Scientist: The binder covers a surface of strands and neighbouring loops on the target, a bacterial mRNA interferase. The binder is a nanobody, numbered sequentially along its chain rather than by an antibody scheme.

Target: MRGEIWGANLDPTKGREQSGTRPVLIVSVDPFNQGPAQLAIVIPLTRTDKRVRSHVPIAPPEGGLDERSFVMCEAVRSVSKERLTQRWGAVSGQTLAAVEERLRFLMGL

Starting binder: QVQLVESGGALVQPGGSLRLSCAASGRISSFLSIRWYRQAPGKEREWVAYILIRLDVTLYEDSVKGRFTISRDDARNTVYLQMNSLKPEDTAVYYCAAMSSRGELYYFYWGQGTQVTVSS

The predicted pose of the binder on its target:
């Protein structure tokens, strides 16, 4: 669902072994998320504060995060929904609006 | 290797109470969080409760607020879920999960689950 944070397995080469996951924020709209493409458009989070304009900070417990993190809006990408492992939580409307502003800025909209 | 074992699941009548236990093979202070999930037949696993270990902050899914309480006993390496005022819709397999990190990656460790059945 849009606005949710999920763990994602972004390493396509791993087999049976327990792989680590990265937190991602779902930004695609729910009709697309529920559509036949089996895709979601997501933005990964990092713990590193790079003090860049395209990053949106989130502090726990928002989004089900365990650590202060940054939504890296410039890293927006599509992923197969099968790479989404576990829902962590959802961000606030204020955080989602901040992400939308960064995306509009990055795309010249 | 991290191992988690849930226990305490049972058959109870509506309105009853249960306390679930999640015993960890290591110190719970070494994790970032401990979480409770549940999975009803034919449904996806859903989040129930969450405790941030270092901050001792708890958060609950709306349908269980006021009825469920998560707590910890560091000496026993155990986290508990006290479930009161149980309803038939609480029937599910309950799982605990611990989260840790290494570098930029997060790792969930899951127990095998314990069955809770609420029926007349």
């Amino acid at each position: 669902m849009r606005g949710e944070i999920w763990g994602a397995n972004l390493d396509p080469t791993k087999g049976r072994e327990q792989s680590g996951t990265r937190p991602v924020l779902i930004v695609s709209v729910d009709p697309f998320n529920q559509g036949p493409a089996q895709l979601a458009i997501v933005i990964p989070l990092t713990r590193t504060d790079k003090r860049v304009r395209s990053h949106v900070p989130i502090a726990p417990p928002e989004g089900g995060l365990d650590e202060r993190s940054f939504v890296m809006c410039e890293a927006v990408r599509s992923v197969s929904k099968e790479r989404l492992t576990q829902r962590w939580g959802a961000v606030s409307g204020q955080t989602l609006a901040a992400v939308e502003e960064r995306l509009r800025f990055l795309m010249g909209l | 290797q991290v191992q988690l074992v849930e226990s305490g699941g049972a058959l109870v009548q509506p309105g009853g109470s249960l306390r679930l236990s999640c015993a960890a093979s290591g110190r719970i202070s070494s994790f970032l969080s401990i979480r409770w999930y549940r999975q009803a037949p034919g449904k996806e696993r859903e989040w129930v409760a969450y405790i941030l270990i270092r901050l001792d902050v708890t958060l609950y899914e709306d349908s269980v607020k006021g009825r469920f309480t998560i707590s910890r006993d560091d000496a026993r390496n155990t986290v508990y879920l006290q479930m009161n005022s149980l309803k038939p819709e609480d029937t599910a397999v309950y799982y605990c999960a611990a989260m840790s990190s290494r570098g930029e990656l997060y790792y969930f460790y899951w127990g095998q689950g314990t069955q809770v059945t609420v029926s007349s």

Colleague: The nanobody's CDR1 and CDR2 loops meet the target loop around Asp66, while CDR3 reaches the target's Thr21, Arg47 and Trp88. The structures, and every verdict on binding, are computed rather than measured. Each trial alters the baseline, the best design so far, and only improvements carry forward.

Scientist: After Leu32 to Tyr, Tyr107 to Leu and Phe108 to Tyr, does the nanobody bind more or less avidly?

Colleague: Apparently neither; predicted binding is about the same. In CDR1, Tyr32 adds a hydrogen bond to target Glu67. In CDR3, Tyr108 gains one to target Trp88, but Leu107 gives up most of the packing on target Ser19 and Gly20. Gains and losses may cancel.

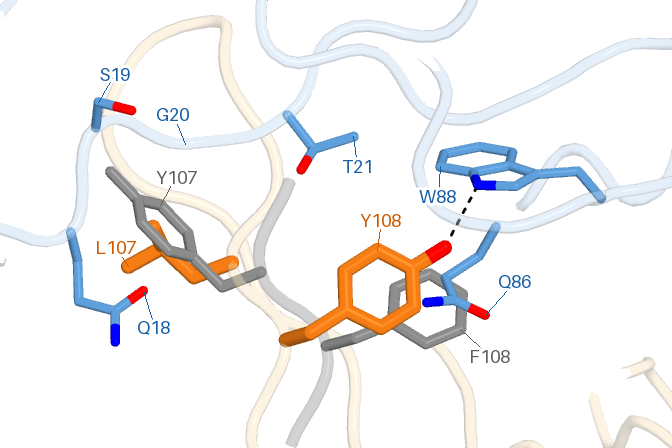
Phe108 to Tyr and Tyr107 to Leu near Ser19, Gly20 and Trp88 of the target, with old side chains gray, new ones orange and target residues blue. These views use one predicted model apiece and draw its polar contacts as dashes; the text follows the consensus of the predictions, so the two can differ.

Scientist: Would you expect Ser33 to Tyr to destabilise the complex?

Colleague: Yes, it is predicted to be greatly destabilised. This CDR1 serine hydrogen-bonds to target Asp66. The variant cannot be placed reliably, so crowding by the large ring is only an inference.

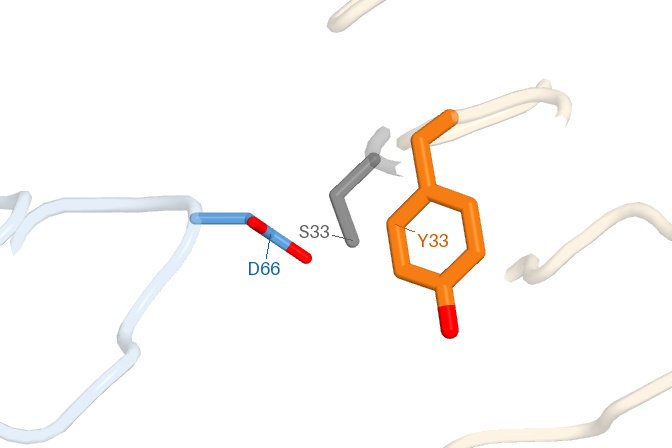
Ser33 to Tyr beside target Asp66.

Scientist: Are Tyr50 to Ala and Leu52 to Lys tolerated without loss of affinity?

Colleague: No, predicted affinity falls. In CDR2, Tyr50 rests on target Gly64 and hydrogen-bonds to Asp66 and the Leu65 backbone, whereas alanine makes no lasting contact. Lys52 bonds to that backbone and forms a salt bridge with Asp66, but loses leucine's packing on target Pro60. The new charge pair apparently cannot cover the losses.

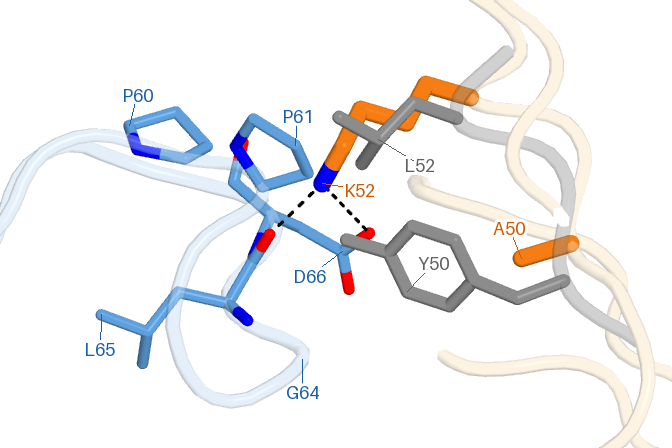
Tyr50 to Ala and Leu52 to Lys near target Pro60, Gly64, Leu65 and Asp66.

Scientist: What is the net effect of changing the baseline's Arg35 to Thr?

Colleague: A large predicted loss in binding. Arg35, in CDR1, forms a salt bridge with target Asp66 and a hydrogen bond to the Gly64 backbone. No dependable bound structure emerges with threonine, which is uncharged and probably too short to do either job.

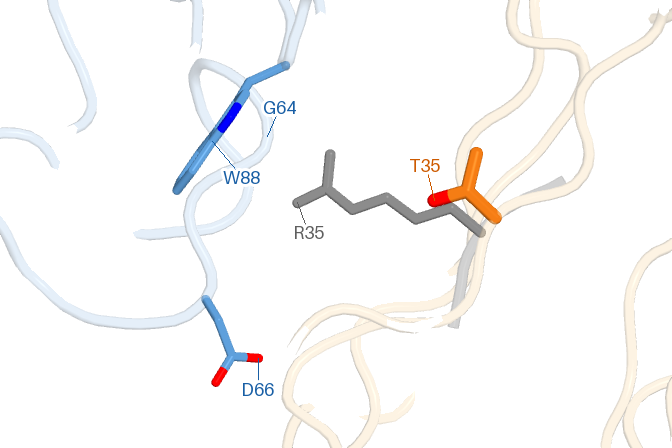
Arg35 to Thr near target Gly64, Asp66 and Trp88.

Scientist: After Phe108 to His, is binding more or less avid?

Colleague: Neither, the predictions suggest. Histidine keeps the packing against target Trp88, though not Gln86, and the binder's Tyr37 loses its bond to the target's Arg87 backbone. Those lost contacts seem to matter little here.

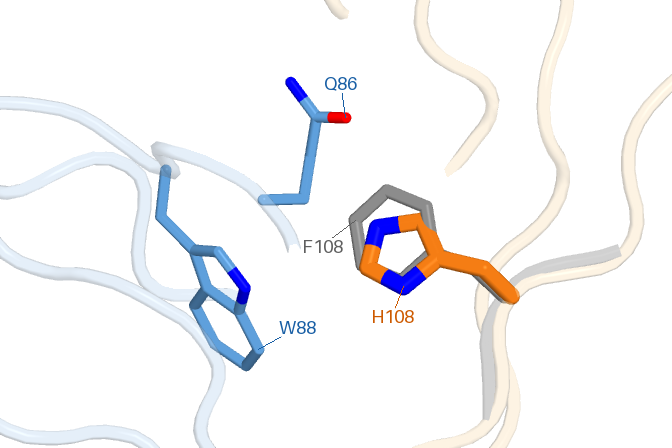
Phe108 to His beside target Gln86 and Trp88.

Scientist: Would Arg35 to His, Leu52 to Phe and Ser101 to Asp destabilise the complex?

Colleague: Yes, severely, by prediction. In the baseline, Arg35 and Leu52 both meet target Asp66, and Ser101 in CDR3 hydrogen-bonds to target Arg47. The variant's contacts are uncertain. Losing arginine is a plausible cause, given the threonine result, but this trial cannot separate the substitutions.

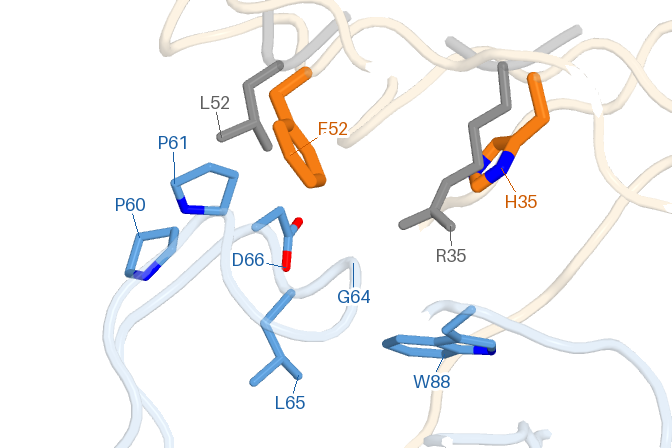
Arg35 to His and Leu52 to Phe near target Pro60, Gly64 and Asp66.

Scientist: Are Arg35 to Tyr, Met99 to Tyr and Leu105 to Ser tolerated?

Colleague: No, modelled affinity drops sharply, and no trustworthy arrangement remains. Besides removing arginine's charge, this replaces CDR3 side chains that pack against the target: Met99 on Asp66 and Trp88, and Leu105 on Gly20 and Arg22. Any of these could contribute.

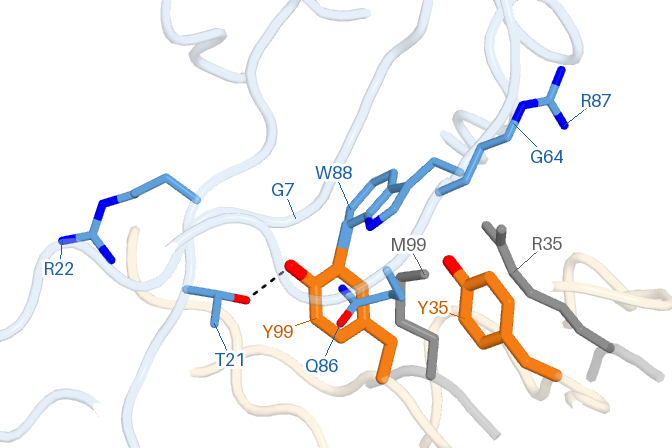
Arg35 to Tyr and Met99 to Tyr near target Gly64, Arg87 and Trp88.

Scientist: What is the net effect of Ser33 to His?

Colleague: A large net loss in computed binding, with no clear placement on the target. Histidine, like tyrosine, can form hydrogen bonds, so serine's advantage beside target Asp66 may be its small size.

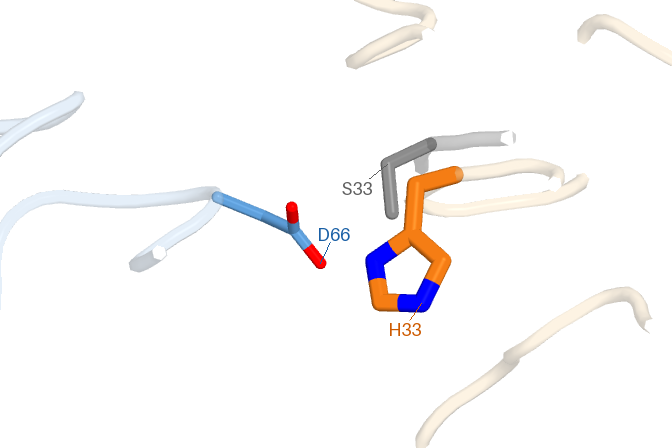
Ser33 to His beside target Asp66.

Scientist: With Leu32 to Arg and Met99 to Asp, does the nanobody bind more or less avidly?

Colleague: Predicted binding looks unchanged. Asp99 loses methionine's packing on target Asp66 and Trp88, while Arg32 leaves target Glu67, packs against both of those residues and bonds to the Gly64 backbone. The binder's Ser33 and Arg35 lose their bonds to Asp66, and Arg35 turns to the target's Arg87 backbone. This rearrangement may compensate, suggesting that the original network is not the only workable one.

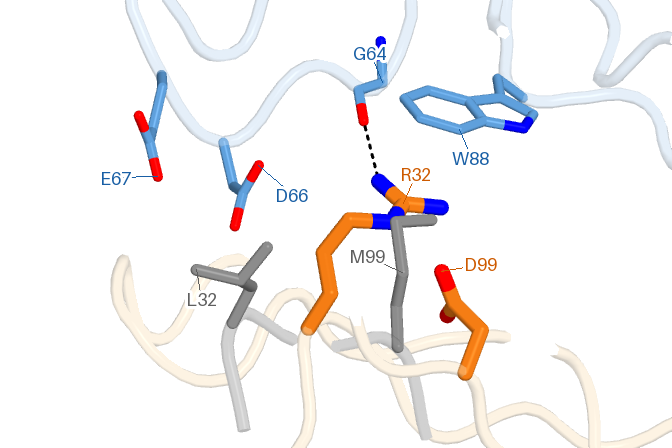
Leu32 to Arg and Met99 to Asp near target Gly64, Asp66, Glu67 and Trp88.

Scientist: Would you expect Ser33 to Ile, Arg35 to Tyr and Tyr107 to Leu to destabilise the complex?

Colleague: Yes, strong destabilisation is expected. Ser33 and Arg35, polar partners of target Asp66, go together, along with the ring lying on target Ser19 and Gly20. The new geometry is unresolved, but the earlier single substitutions cast suspicion on positions 33 and 35.

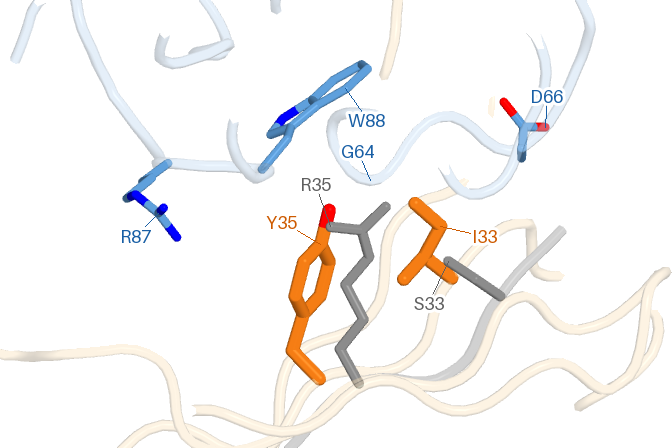
Ser33 to Ile and Arg35 to Tyr near target Gly64 and Asp66.

Scientist: Is Val57 to Thr tolerated without loss of affinity?

Colleague: Yes, and predicted affinity even improves, so Thr57 enters the baseline. This CDR2 valine only grazes target Pro61, threonine has no persistent contact, and the binder's Tyr50 loses its bond to the target's Leu65 backbone. The contacts do not explain the gain.

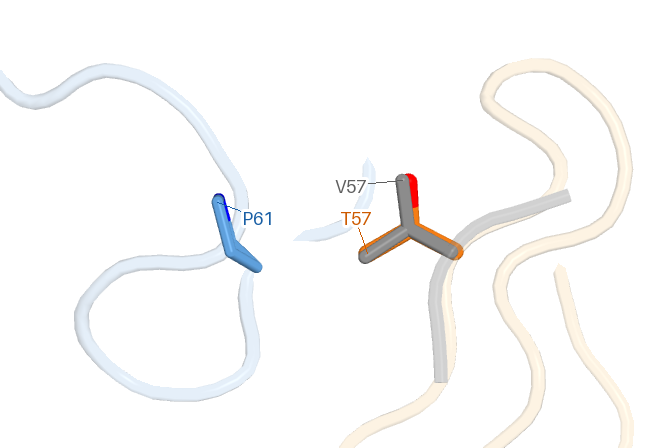
Val57 to Thr near target Pro61.

Scientist: What is the net effect of Arg35 to His, Leu59 to Trp and Met99 to His on that baseline?

Colleague: A net loss in predicted binding. His35 merely brushes target Asp66, where arginine makes a salt bridge. Trp59, in CDR2, lies against target Pro61 as leucine does. His99 keeps methionine's packing and adds a hydrogen bond to Asp66, which might explain why this loss is milder than in the other trials replacing Arg35.

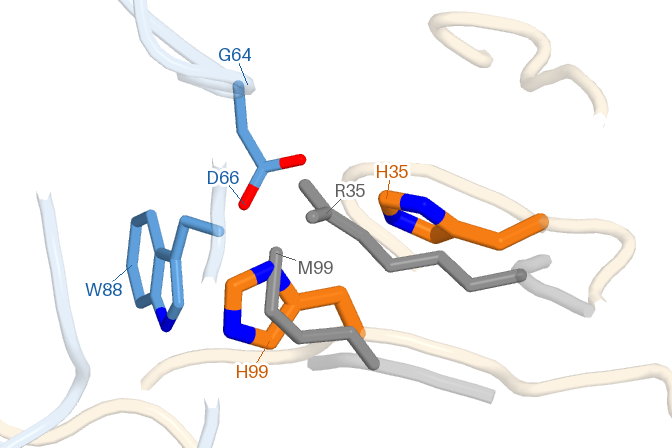
Arg35 to His and Met99 to His near target Gly64, Asp66 and Trp88.

Scientist: After Tyr50 to Gln, Arg102 to Ser and Phe108 to Leu, is binding more or less avid?

Colleague: Less avid, the predictions say. In this baseline, Tyr50 packs against target Gly64 and Trp88 and bonds to the backbone of Arg87 and Trp88; glutamine offers only a bond to the Gly64 backbone. Leu108 meets target Gln86 instead of Trp88, and CDR3 position 102 hardly reaches target Arg47 either way. Reduced aromatic packing around Trp88 may be responsible.

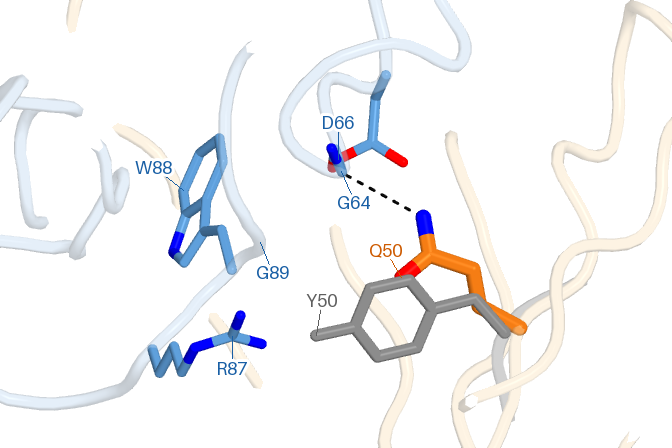
Tyr50 to Gln near target Gly64, Arg87 and Trp88.

Scientist: Would Leu52 to Phe and Phe108 to Ser destabilise the complex?

Colleague: No, it is predicted to be stabilised, and both substitutions join the baseline. Leu52 here contacts only target Pro61, whereas the broad phenylalanine ring covers Pro61, Gly64 and Asp66. Ser108 gives up the contact with target Trp88. Wider packing at 52 plausibly outweighs that, though neither substitution is tested alone.

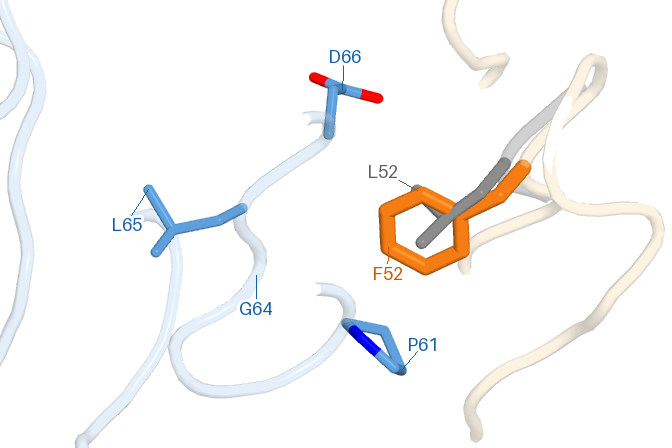
Leu52 to Phe beside target Pro61, Gly64 and Asp66.

Scientist: Are Leu59 to Trp, Ser101 to Glu and Tyr106 to Ala tolerated?

Colleague: No, computed affinity declines. In CDR3, Ala106 keeps the backbone pairing with target Thr21 and contact with Trp88, but loses tyrosine's packing on Pro23 and hydrogen bond to Glu67. Glu101 exchanges a hydrogen bond for a salt bridge with target Arg47, yet sits near the like-charged Glu67. These costs may outweigh that bridge and the spread of Trp59 from target Pro61 onto Glu62 and Gly64.

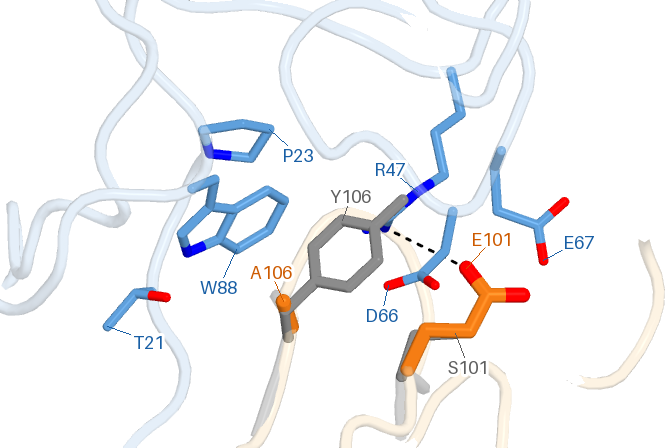
Tyr106 to Ala and Ser101 to Glu near target Thr21, Pro23, Arg47 and Glu67.

Scientist: What is the net effect of Arg35 to Ile with Tyr106 to Asp?

Colleague: A large predicted loss, with no credible bound arrangement. Isoleucine cannot form arginine's salt bridge to target Asp66. Aspartate removes the ring that rests on target Pro23 and Trp88, and would bring negative charge toward Glu67. Both could hurt.

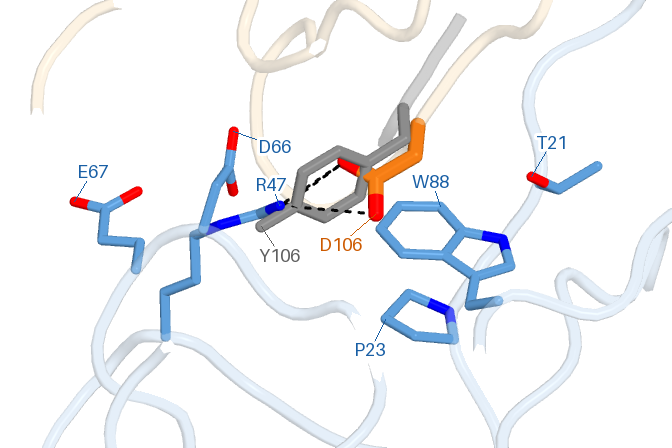
Tyr106 to Asp near target Pro23, Glu67 and Trp88.

Scientist: After Ser30 to Gly, Met99 to Val and Ser108 to Phe, does the nanobody bind more or less avidly?

Colleague: More avidly, by prediction, so all three carry forward. Unlike serine, the restored Phe108 packs against target Gln86 and Trp88, and its backbone bonds to target Gln18. Val99 loses methionine's contact with Trp88 and just skims Asp66, while CDR1 position 30 has no stable contact before or after. Packing of binder Leu105 on target Arg22 and binder Trp110 on Gln86 also lapses. The returning ring may help, but its share is not isolated.

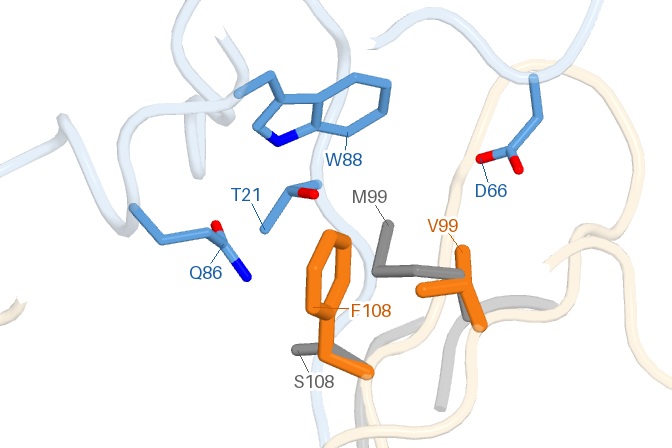
Ser108 to Phe and Met99 to Val near target Asp66, Gln86 and Trp88.

Scientist: Which design is best overall?

Colleague: That last variant, whose predicted binding is far better than the start's, with a confidently modelled interface. It carries Ser30 to Gly, Leu52 to Phe, Val57 to Thr and Met99 to Val.

Final binder: QVQLVESGGALVQPGGSLRLSCAASGRISGFLSIRWYRQAPGKEREWVAYIFIRLDTTLYEDSVKGRFTISRDDARNTVYLQMNSLKPEDTAVYYCAAVSSRGELYYFYWGQGTQVTVSS

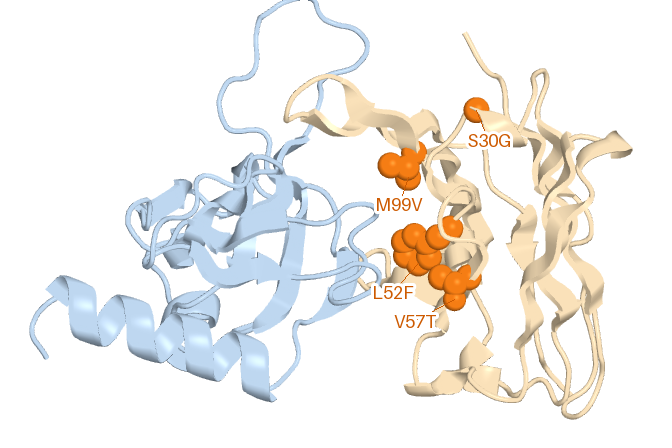
The final complex, with the target pale blue, the binder pale orange and side chains that differ from the start as orange spheres.

Scientist: What does this target want from a binder?

Colleague: The predictions favor small, polar Ser33 and long, positive Arg35 facing target Asp66. Around them they favor aromatic binder residues: Tyr50 on target Gly64 and Trp88, probably Phe52 along the loop from Pro61 to Asp66, and Tyr106 on Pro23 and Trp88, with its backbone paired to Thr21. These aromatic preferences rest on combined substitutions, so they are less certain.

Binder positions 32, 99 and 108 look more accommodating, although the best design has a ring at 108, and Thr57 is favored for no evident reason. The predictions argue against enlarging 33, replacing Arg35 or stripping the rings from 50 and 106, and more tentatively against placing negative charge near target Glu67.